The surface covered by the binder was mostly β-strand, with a few loop residues alongside, and it mixed charged and polar side chains with scattered hydrophobic ones. It belonged to a sensor histidine kinase from Methylobacterium organophilum, and the binder was a nanobody. All structures and outcomes here were computed with a structural model, so they are plausible predictions that no experiment has checked.

The target, possibly one domain of the full protein: MTERFQRSRLVELEAENATLRGRLAAVEADLAASEGEAVSVAESERAFRNTLAVIRAIIRHSLVTSRSADDFATHLIGRVDAVARVHQLASNAGSDQHDLHSLIADELLVHLVREGERLHLSGPRILLQPKSAELLALAIHELAANAVEHGALGSPEGEARVTWSVSPPDGQGVPTLAIQWRERGPGGLPRPCHHGFGTEVLKQTLAYVLQARAQLEWEETGLSCLIQIPLTSRIGRLTP

The starting nanobody: EVQLVESGGGLVQAGGSLRLSCVASGITISNNLLAWYRQPPGNERDWVATIFGSDTDYADSVKGRFTVSRDNAKNTLYLQMNSLEPEDTATYYCWDSFNQIWGQGTLVTVSS

Co-folded model of the target and the binder:
């Protein structure tokens, strides 16, 4: 199933890439022709204000949860960079700026953890709305940073597996996107006893903004985490 | 070899009870998101119940009658089905969402 899904996704992506490249060329020609025309200032200001609101929330939560000025600075920079990476992908002409698979892979690559080596990803193609992508990138950043600093990925033989699935509606609700993070390292990893921004991001921010639920269970070999998100059109969509 | 094997299905009269088991081999299921699904004859597969850690969730049609549970020491997922109705007749499957693996199913028939 996974190999057939990956091959089908590759064929789909190649066709989509060709289509999007044609559309990009047309848009670039239109932009060159309309270079003297103004882009809506109101639309640009709204997007900028939304990004500033996310940055303010990151600063506020980092101040409340940090144990020292050095701890605050280190984690704040990483968190802001995670949000910035989402915007850099969105500003590129590519077609994967909001793809969940790429978002996870890019965040882990920041920590020098490559897919196919110590990171294994599997799941259907999910395209995320921009706000959802920002918050999920932040959540993945926290999980990755914790895995490297305190978890299984801090050891050379340690691995992480991330899988996601979409359950069908139960007759009363929307489909649910379930993202499962599983670390596998040497035994004897200590269980953390304190709250940090990563815990805050996974429980409070995801709950309030995405109506998501995060559940963490520590094992001797590393962290297991489940993030469940109602997959409404405001959050994202499953694509064929 | 990785597999999930369901058991405990059979014929039961309406109002009766059954307990289904799903034994995993080749993988550890202790912290996976696990689910029970069922496929009534001639119909598509329907979600029944989900378990992760101590958190459980149920389809409205089985809420209060079915209980999902897990025994990590036996690497086994359970579905206790009480007050069975003829509409509960289906092949029941366990699903390990993390490994994306289905069991082969066990048939439950509820006679009126």
């Amino acid at each position: 199933m996974t190999e057939r899904f990956q091959r089908s996704r590759l064929v789909e992506l190649e066709a989509e890439n060709a289509t999007l490249r044609g559309r990009l060329a047309a848009v670039e020609a239109d932009l060159a022709a309309s270079e003297g025309e103004a882009v809506s200032v109101a639309e640009s200001e709204r997007a900028f204000r939304n990004t500033l609101a996310v940055i303010r929330a990151i600063i506020r939560h980092s101040l409340v949860t940090s144990r020292s000025a050095d701890d605050f600075a280190t984690h704040l920079i990483g968190r802001v960079d995670a949000v910035a990476r989402v915007h850099q992908l969105a500003s590129n002409a590519g077609s994967d700026q909001h793809d969940l698979h790429s978002l996870i892979a890019d965040e882990l690559l920041v920590h020098l953890v490559r897919e196919g080596e110590r990171l294994h990803l599997s799941g259907p193609r999910i395209l995320l709305q921009p706000k959802s992508a920002e918050l999920l990138a932040l959540a993945i950043h926290e999980l990755a940073a914790n895995a490297v600093e305190h978890g299984a990925l801090g050891s050379p033989e340690g691995e992480a597996r991330v899988t996601w699935s979409v359950s069908p509606p139960d007759g009363q609700g929307v489909p649910t996107l379930a993202i499962q993070w599983r670390e596998r390292g040497p035994g004897g990893l200590p269980r953390p006893c304190h709250h940090g921004f990563g815990t805050e991001v996974l429980k409070q921010t995801l709950a309030y903004v995405l109506q998501a639920r995060a559940q963490l269970e520590w094992e001797e070999t590393g962290l297991s985490c489940l993030i469940q998100i109602p997959l409404t059109s405001r959050i994202g969509r499953l694509t064929p | 070899e990785v597999q999930l094997v369901e058991s405990g299905g059979g014929l039961v009269q309406a109002g009766g009870s059954l307990r289904l088991s799903c034994v995993a081999s080749g993988i550890t299921i202790s912290n996976n998101l696990l689910a029970w699904y069922r496929q009534p004859p001639g119909n598509e597969r329907d979600w029944v119940a989900t378990i992760f850690g101590s958190d459980t969730d149920y389809a409205d049609s089985v809420k209060g009658r079915f209980t999902v549970s897990r025994d990590n020491a036996k690497n086994t997922l359970y579905l206790q089905m009480n007050s069975l109705e003829p509409e509960d007749t289906a092949t029941y499957y366990c699903w390990d969402s993390f490994n994306q693996i289905w069991g082969q199913g066990t048939l439950v028939t509820v006679s009126s």

Numbering is sequential along each chain and follows no antibody scheme. Each round made substitutions in the template, the best design up to that point.

## Round 1

N31H/D55Q/F98A was predicted to weaken binding. It altered all three binding loops, putting an imidazole in CDR1 and removing a charge from CDR2 and a ring from CDR3. Neither design could be placed reliably on the target, so contacts could not explain the decline.

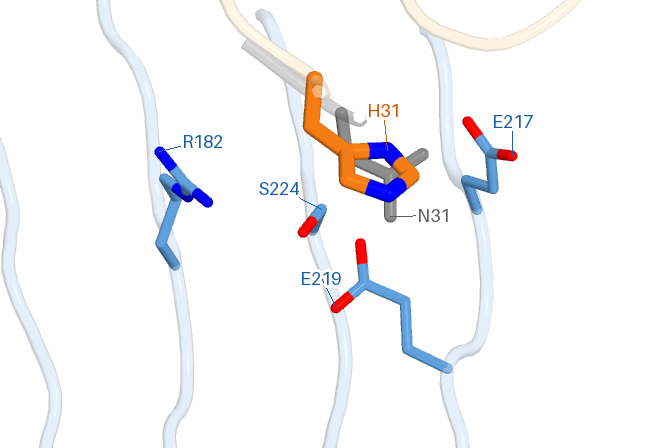
N31H with target Arg182, Glu217, Glu219 and Ser224; close-ups show the old side chain in gray, the new in orange and target residues in blue. These views use one predicted model apiece and draw its polar contacts as dashes; a bond that most other predictions lack is treated as absent in the text.

## Round 2

With N32E/G53T/D55G, the nanobody was less likely to bind, by the model. An acid appeared in CDR1 and another left CDR2, where a flexible glycine effectively moved two places. The binding mode stayed unresolved.

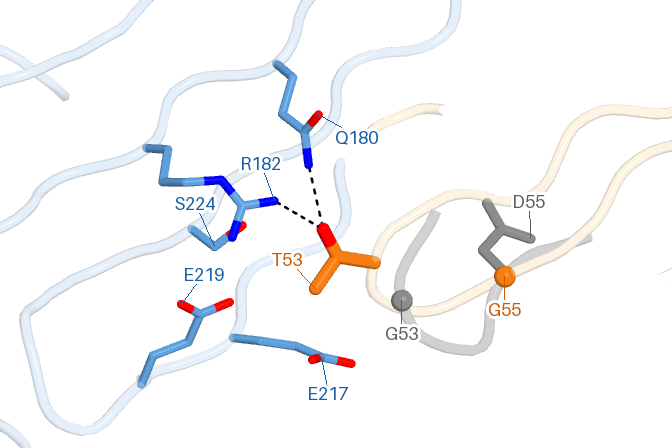
G53T and D55G, with the old binder overlaid on the new pose, and target Gln180, Arg182, Glu217 and Glu219.

## Round 3

N31F/N32D/D55H left predicted binding about the same. Adding two rings and shifting a negative charge into CDR1 produced no dependable interface, and the starting design remained the template.

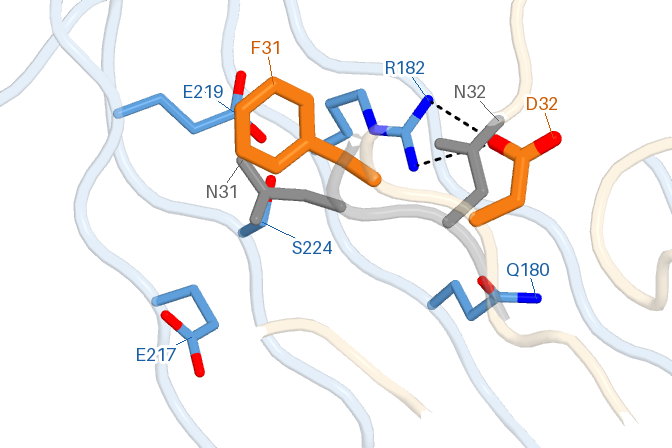
N31F and N32D with target Gln180, Arg182, Glu217 and Glu219.

## Round 4

The L33Q/N99D variant was predicted to bind worse. A hydrophobic CDR1 side chain became polar and CDR3 gained an acid, but without a trustworthy pose neither could be blamed.

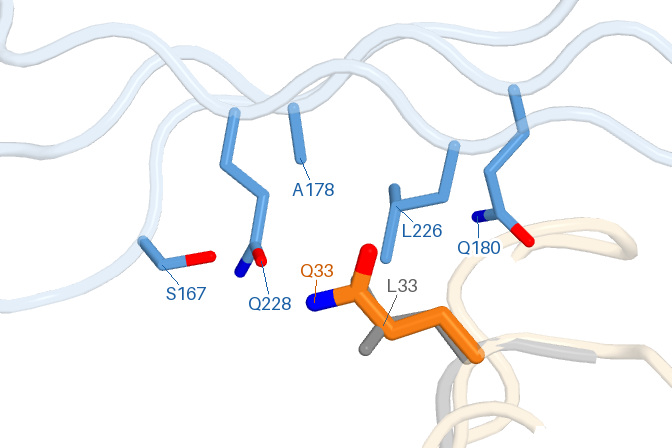
L33Q with target Ala178, Gln180, Leu226 and Gln228.

## Round 5

After F52Y/S97K/F98V, the modelled interaction got weaker. The CDR2 ring gained a hydroxyl, while CDR3 gained a positive charge and lost a ring. Where these groups met the target was uncertain.

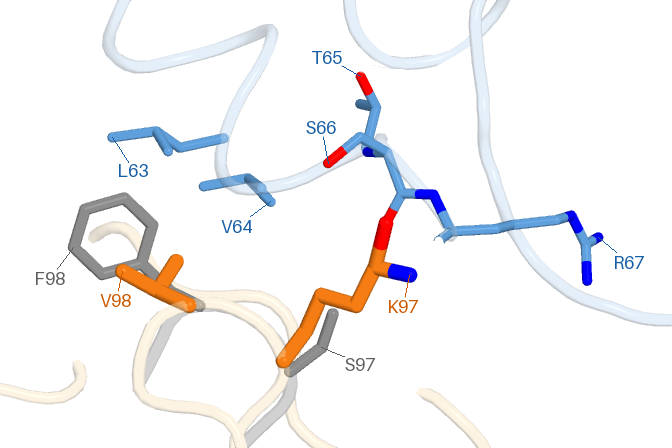
S97K and F98V, with the old binder overlaid on the new pose, and target Leu63 through Arg67.

## Round 6

N31D/F98Y was predicted to destabilize the complex. Both substitutions roughly preserved shape while adding charge or polarity, and no reliable contacts were available to explain the result.

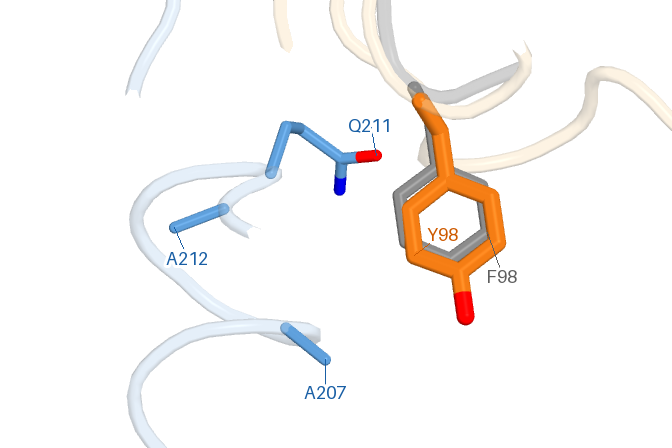
F98Y, with the old binder overlaid on the new pose, and target Ala207, Gln211 and Ala212.

## Round 7

S30Y/N31Y/G53H made binding less likely, by the model. Aromatic rings can bury much more surface than the small residues they replaced, yet these gave the nanobody no settled position. The template was still the starting sequence.

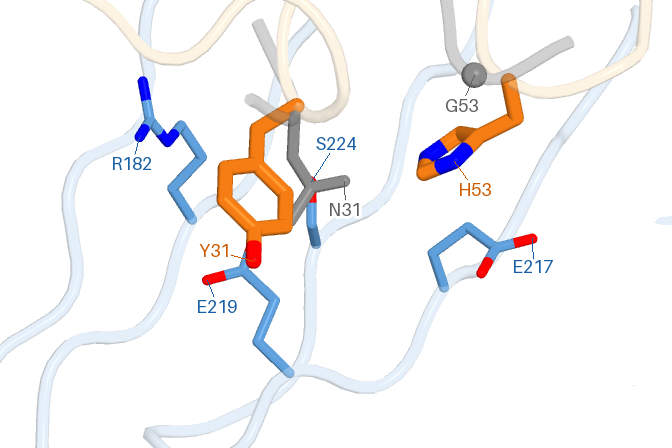
N31Y and G53H with target Arg182, Glu217, Glu219 and Ser224.

## Round 8

N31R/F52W/G53N was predicted to strengthen binding greatly, and it became the template. The nanobody now had a well-defined position. In CDR2, Trp52 lay across two target strands, touching Gln215, Leu216 and Glu217 on one and Ser224, Cys225 and Leu226 on the other, while Asn53 rested against target Glu217.

In CDR1, Arg31 leaned on target Glu219 and Arg182, making a backbone hydrogen bond to the latter despite the proximity of two positive charges. The broad indole plausibly suited the flat strand surface, and the arginine its acidic residues, but the three substitutions arrived together and shared the credit.

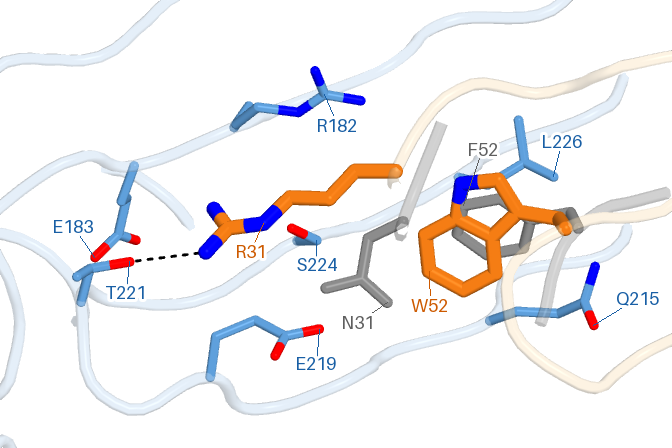
F52W and N31R with target Arg182, Gln215, Glu219, Ser224 and Leu226.

## Round 9

With I29L/W52Y, the modelled interaction got stronger, and both substitutions were carried forward. Binder position 29 made no consistent target contact before or after. Tyr52 covered less than tryptophan had, reaching only target Gln215 and Leu226, and binder Asn53 drew back from target Glu217.

Polar contacts appeared elsewhere. Binder Arg31 stopped packing against target Glu219 but gained a salt bridge to Glu217. Binder Asp55 traded packing for a hydrogen bond with target Gln215, and binder Phe98 gained a backbone hydrogen bond to target Thr163. These may have outweighed the lost ring surface.

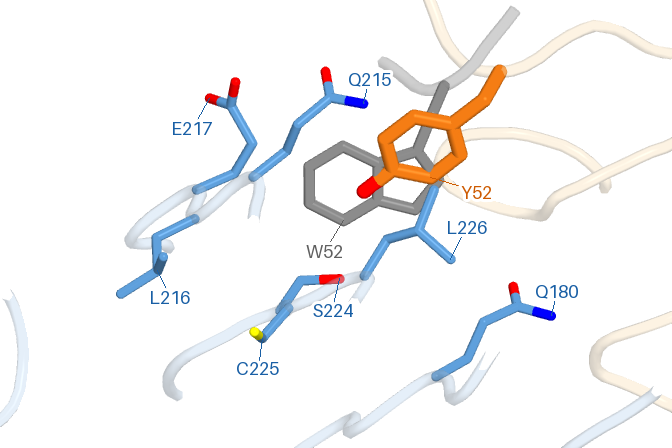
W52Y with target Gln215, Glu217, Ser224 and Leu226.

## Round 10

Y52L/N53V/F98Y was predicted to bind far worse, and the defined pose disappeared. Leucine removed the flat ring that had covered target Gln215 and Leu226, while valine replaced an asparagine that only grazed target Glu217. Binder Phe98 had nestled among target Arg161, Thr163, Gln180 and Arg182, where an extra hydroxyl may have fitted poorly. Any of the three could have contributed.

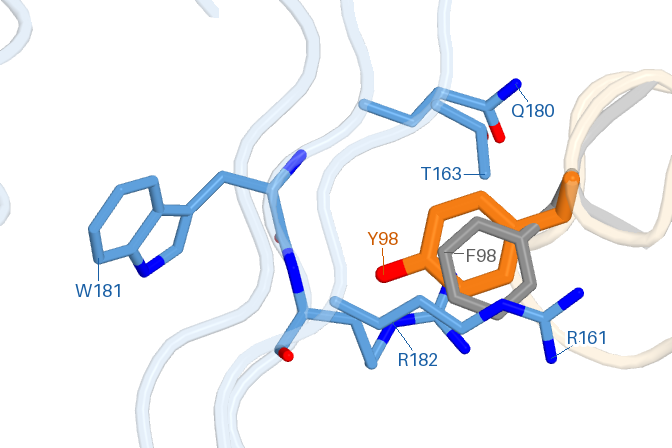
F98Y, with the variant overlaid on the earlier pose, and target Arg161, Thr163, Gln180 and Arg182.

## Round 11

S30A/D55A/F98V made the nanobody much less likely to bind, by the model, and left its placement uncertain. Binder Ser30 had only brushed target Arg182, so the other two substitutions were the likelier causes. Alanine could not reproduce Asp55's salt bridge to target Arg213 or its hydrogen bond to target Gln215, and valine lacked the reach of the Phe98 ring.

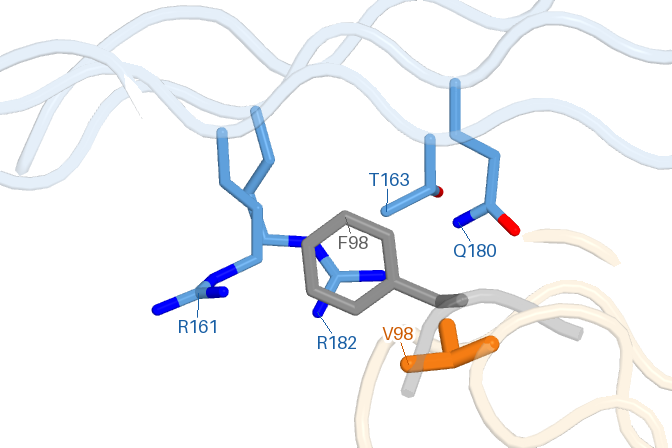
F98V with target Arg161, Thr163, Gln180 and Arg182.

## Round 12

Y52W/S97T/Q100N was predicted to stabilize the complex, and this variant became the template. Trp52 again spanned target Gln215 to Glu217 and Ser224 to Leu226. In CDR3, Thr97 kept serine's hydrogen bond to target Gln180 while adding a methyl group. The shorter Asn100 gave up glutamine's hydrogen bonds to target Ser122 and the backbone of target Trp164.

Binder Arg31 lost salt bridges to target Glu217 and Glu219, instead lying against Glu219 and the like-charged Arg182. Broader packing may have repaid these losses, though the contacts did not settle the matter. Swaps between tyrosine and tryptophan had now accompanied gains in both directions, always with other substitutions, so neither ring was shown to be superior.

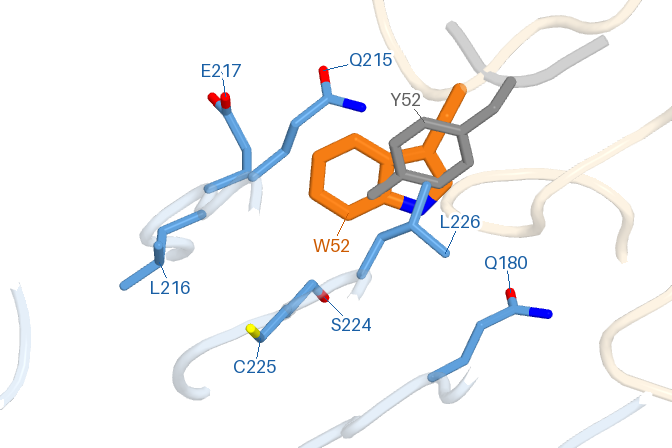
Y52W with target Gln215, Leu216, Glu217, Ser224, Cys225 and Leu226.

## Round 13

Under S30D/R31Y/W52N, the modelled interaction got far weaker, and no dependable pose remained. Asparagine was probably too small and polar to replace Trp52 across the strands. Tyrosine removed the charge of binder Arg31, which had touched target Glu219 and hydrogen-bonded to target Ser224. With Asp30 added, CDR1 also became more negative near the target's glutamates, a possible further cost.

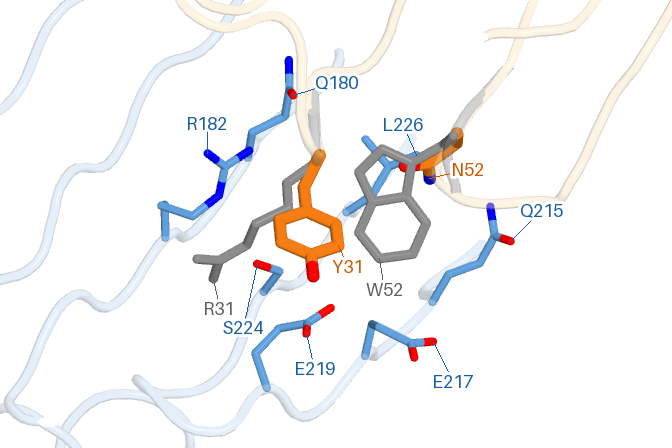
W52N and R31Y, with the variant overlaid on the earlier pose, and target Arg182, Gln215, Glu219 and Leu226.

## Round 14

R31K/N32L/D55G was predicted to weaken binding sharply, and the nanobody could no longer be placed with confidence. Lysine kept the charge at position 31 but lacked arginine's flat array of hydrogen-bond donors. Leucine removed the amide of Asn32, a residue that had hydrogen-bonded to target Arg182, and glycine removed the acid paired with target Arg213. Keeping the positive charge was evidently not enough amid these losses.

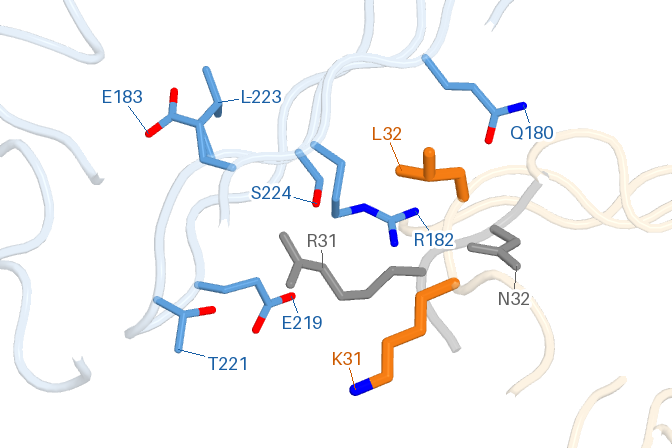
R31K and N32L, with the variant overlaid on the earlier pose, and target Gln180, Arg182, Glu219 and Ser224.

## Round 15

The L33F/D55W variant was predicted to bind much worse. Phe33 kept leucine's backbone hydrogen bond to target Gln180 and its contact with Leu226, and also reached target Ala178 and Gln228. Trp55 lay against target Arg213, Gln215 and Gln228 but lost aspartate's salt bridge and hydrogen bond.

New salt bridges, from binder Arg31 to target Glu219 and binder Asp57 to target Arg213, did not rescue the design. The added bulk may have fitted poorly, or may have been a poor exchange for well-matched polar contacts.

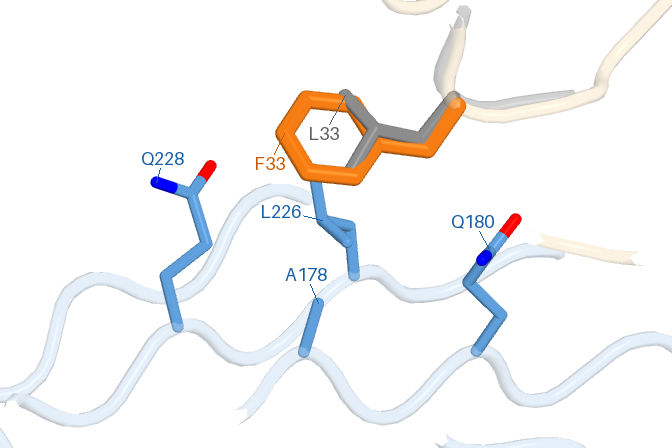
L33F with target Ala178, Gln180, Leu226 and Gln228.

## Round 16

D55Q/T97V/F98L was predicted to destabilize the complex severely. Gln55 still hydrogen-bonded to target Gln215, but the salt bridge with target Arg213 passed to binder Asp57. Val97, lacking a hydroxyl, lost the bond to target Gln180 and made a backbone hydrogen bond to target Ser165. Leu98 touched target Thr163, Trp164 and Gln180 but lost both arginine contacts and the backbone bond to Thr163.

CDR1 loosened too: Arg31 no longer lay against target Arg182, and Asn32 and Leu33 lost their hydrogen bonds to target Arg182 and Gln180, respectively. Although binder Trp52 gained a hydrogen bond to Gln180, the pattern suggested that modest substitutions had disturbed a network shared between loops.

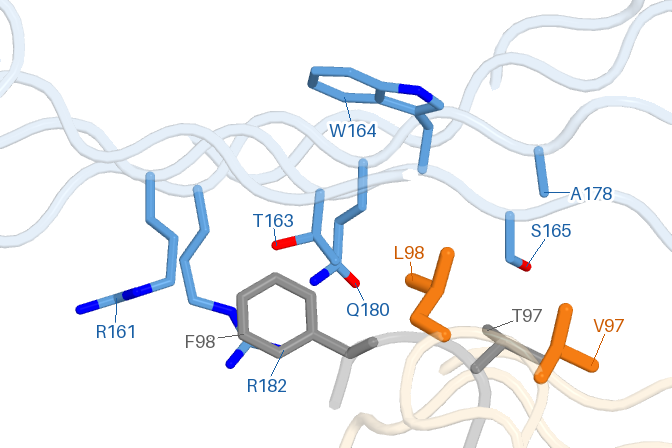
F98L and T97V with target Arg161, Thr163, Ser165, Gln180 and Arg182.

## What the predictions favored

The best design came from round 12. It carried I29L/N31R/F52W/G53N/S97T/Q100N, had a confidently modelled interface, and was predicted to bind far better than the start.

Its sequence: EVQLVESGGGLVQAGGSLRLSCVASGITLSRNLLAWYRQPPGNERDWVATIWNSDTDYADSVKGRFTVSRDNAKNTLYLQMNSLEPEDTATYYCWDTFNNIWGQGTLVTVSS

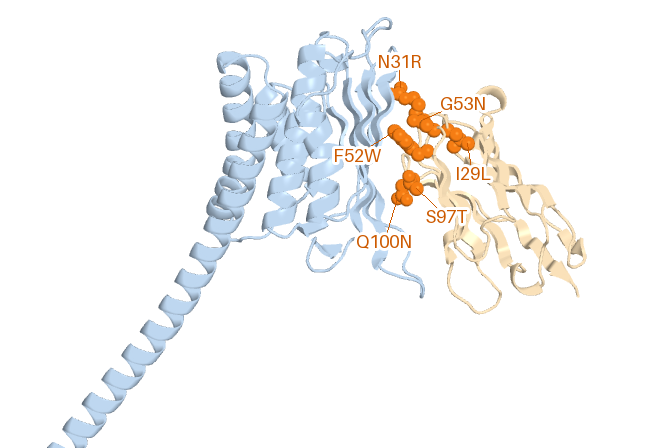
The whole final complex, with the target in pale blue, the binder in pale orange and side chains that differ from the start as orange spheres.

The predictions favored two aromatic anchors on the target's strands: tryptophan or tyrosine at binder position 52, over target Gln215 and Leu226, and phenylalanine at 98, against target Arg161, Thr163, Gln180 and Arg182. Binder Tyr37, Trp95 and Trp102 also gathered around target Pro168, though they were never varied.

Around these anchors, the model preferred matched polar groups: arginine at 31 near the target's glutamates, asparagine at 32 for target Arg182, aspartate at 55 for target Arg213 and Gln215, and a small hydroxyl side chain at 97 for target Gln180. Leucine at 33 supplied compact packing against target Leu226.

The predictions disfavored variants that stripped the rings from 52 or 98, removed the acid at 55, replaced hydrogen-bonding side chains at 32 or 97 with hydrophobic ones, or put bulky rings at 33 and 55. Because every round combined substitutions, each single-position preference remained an inference.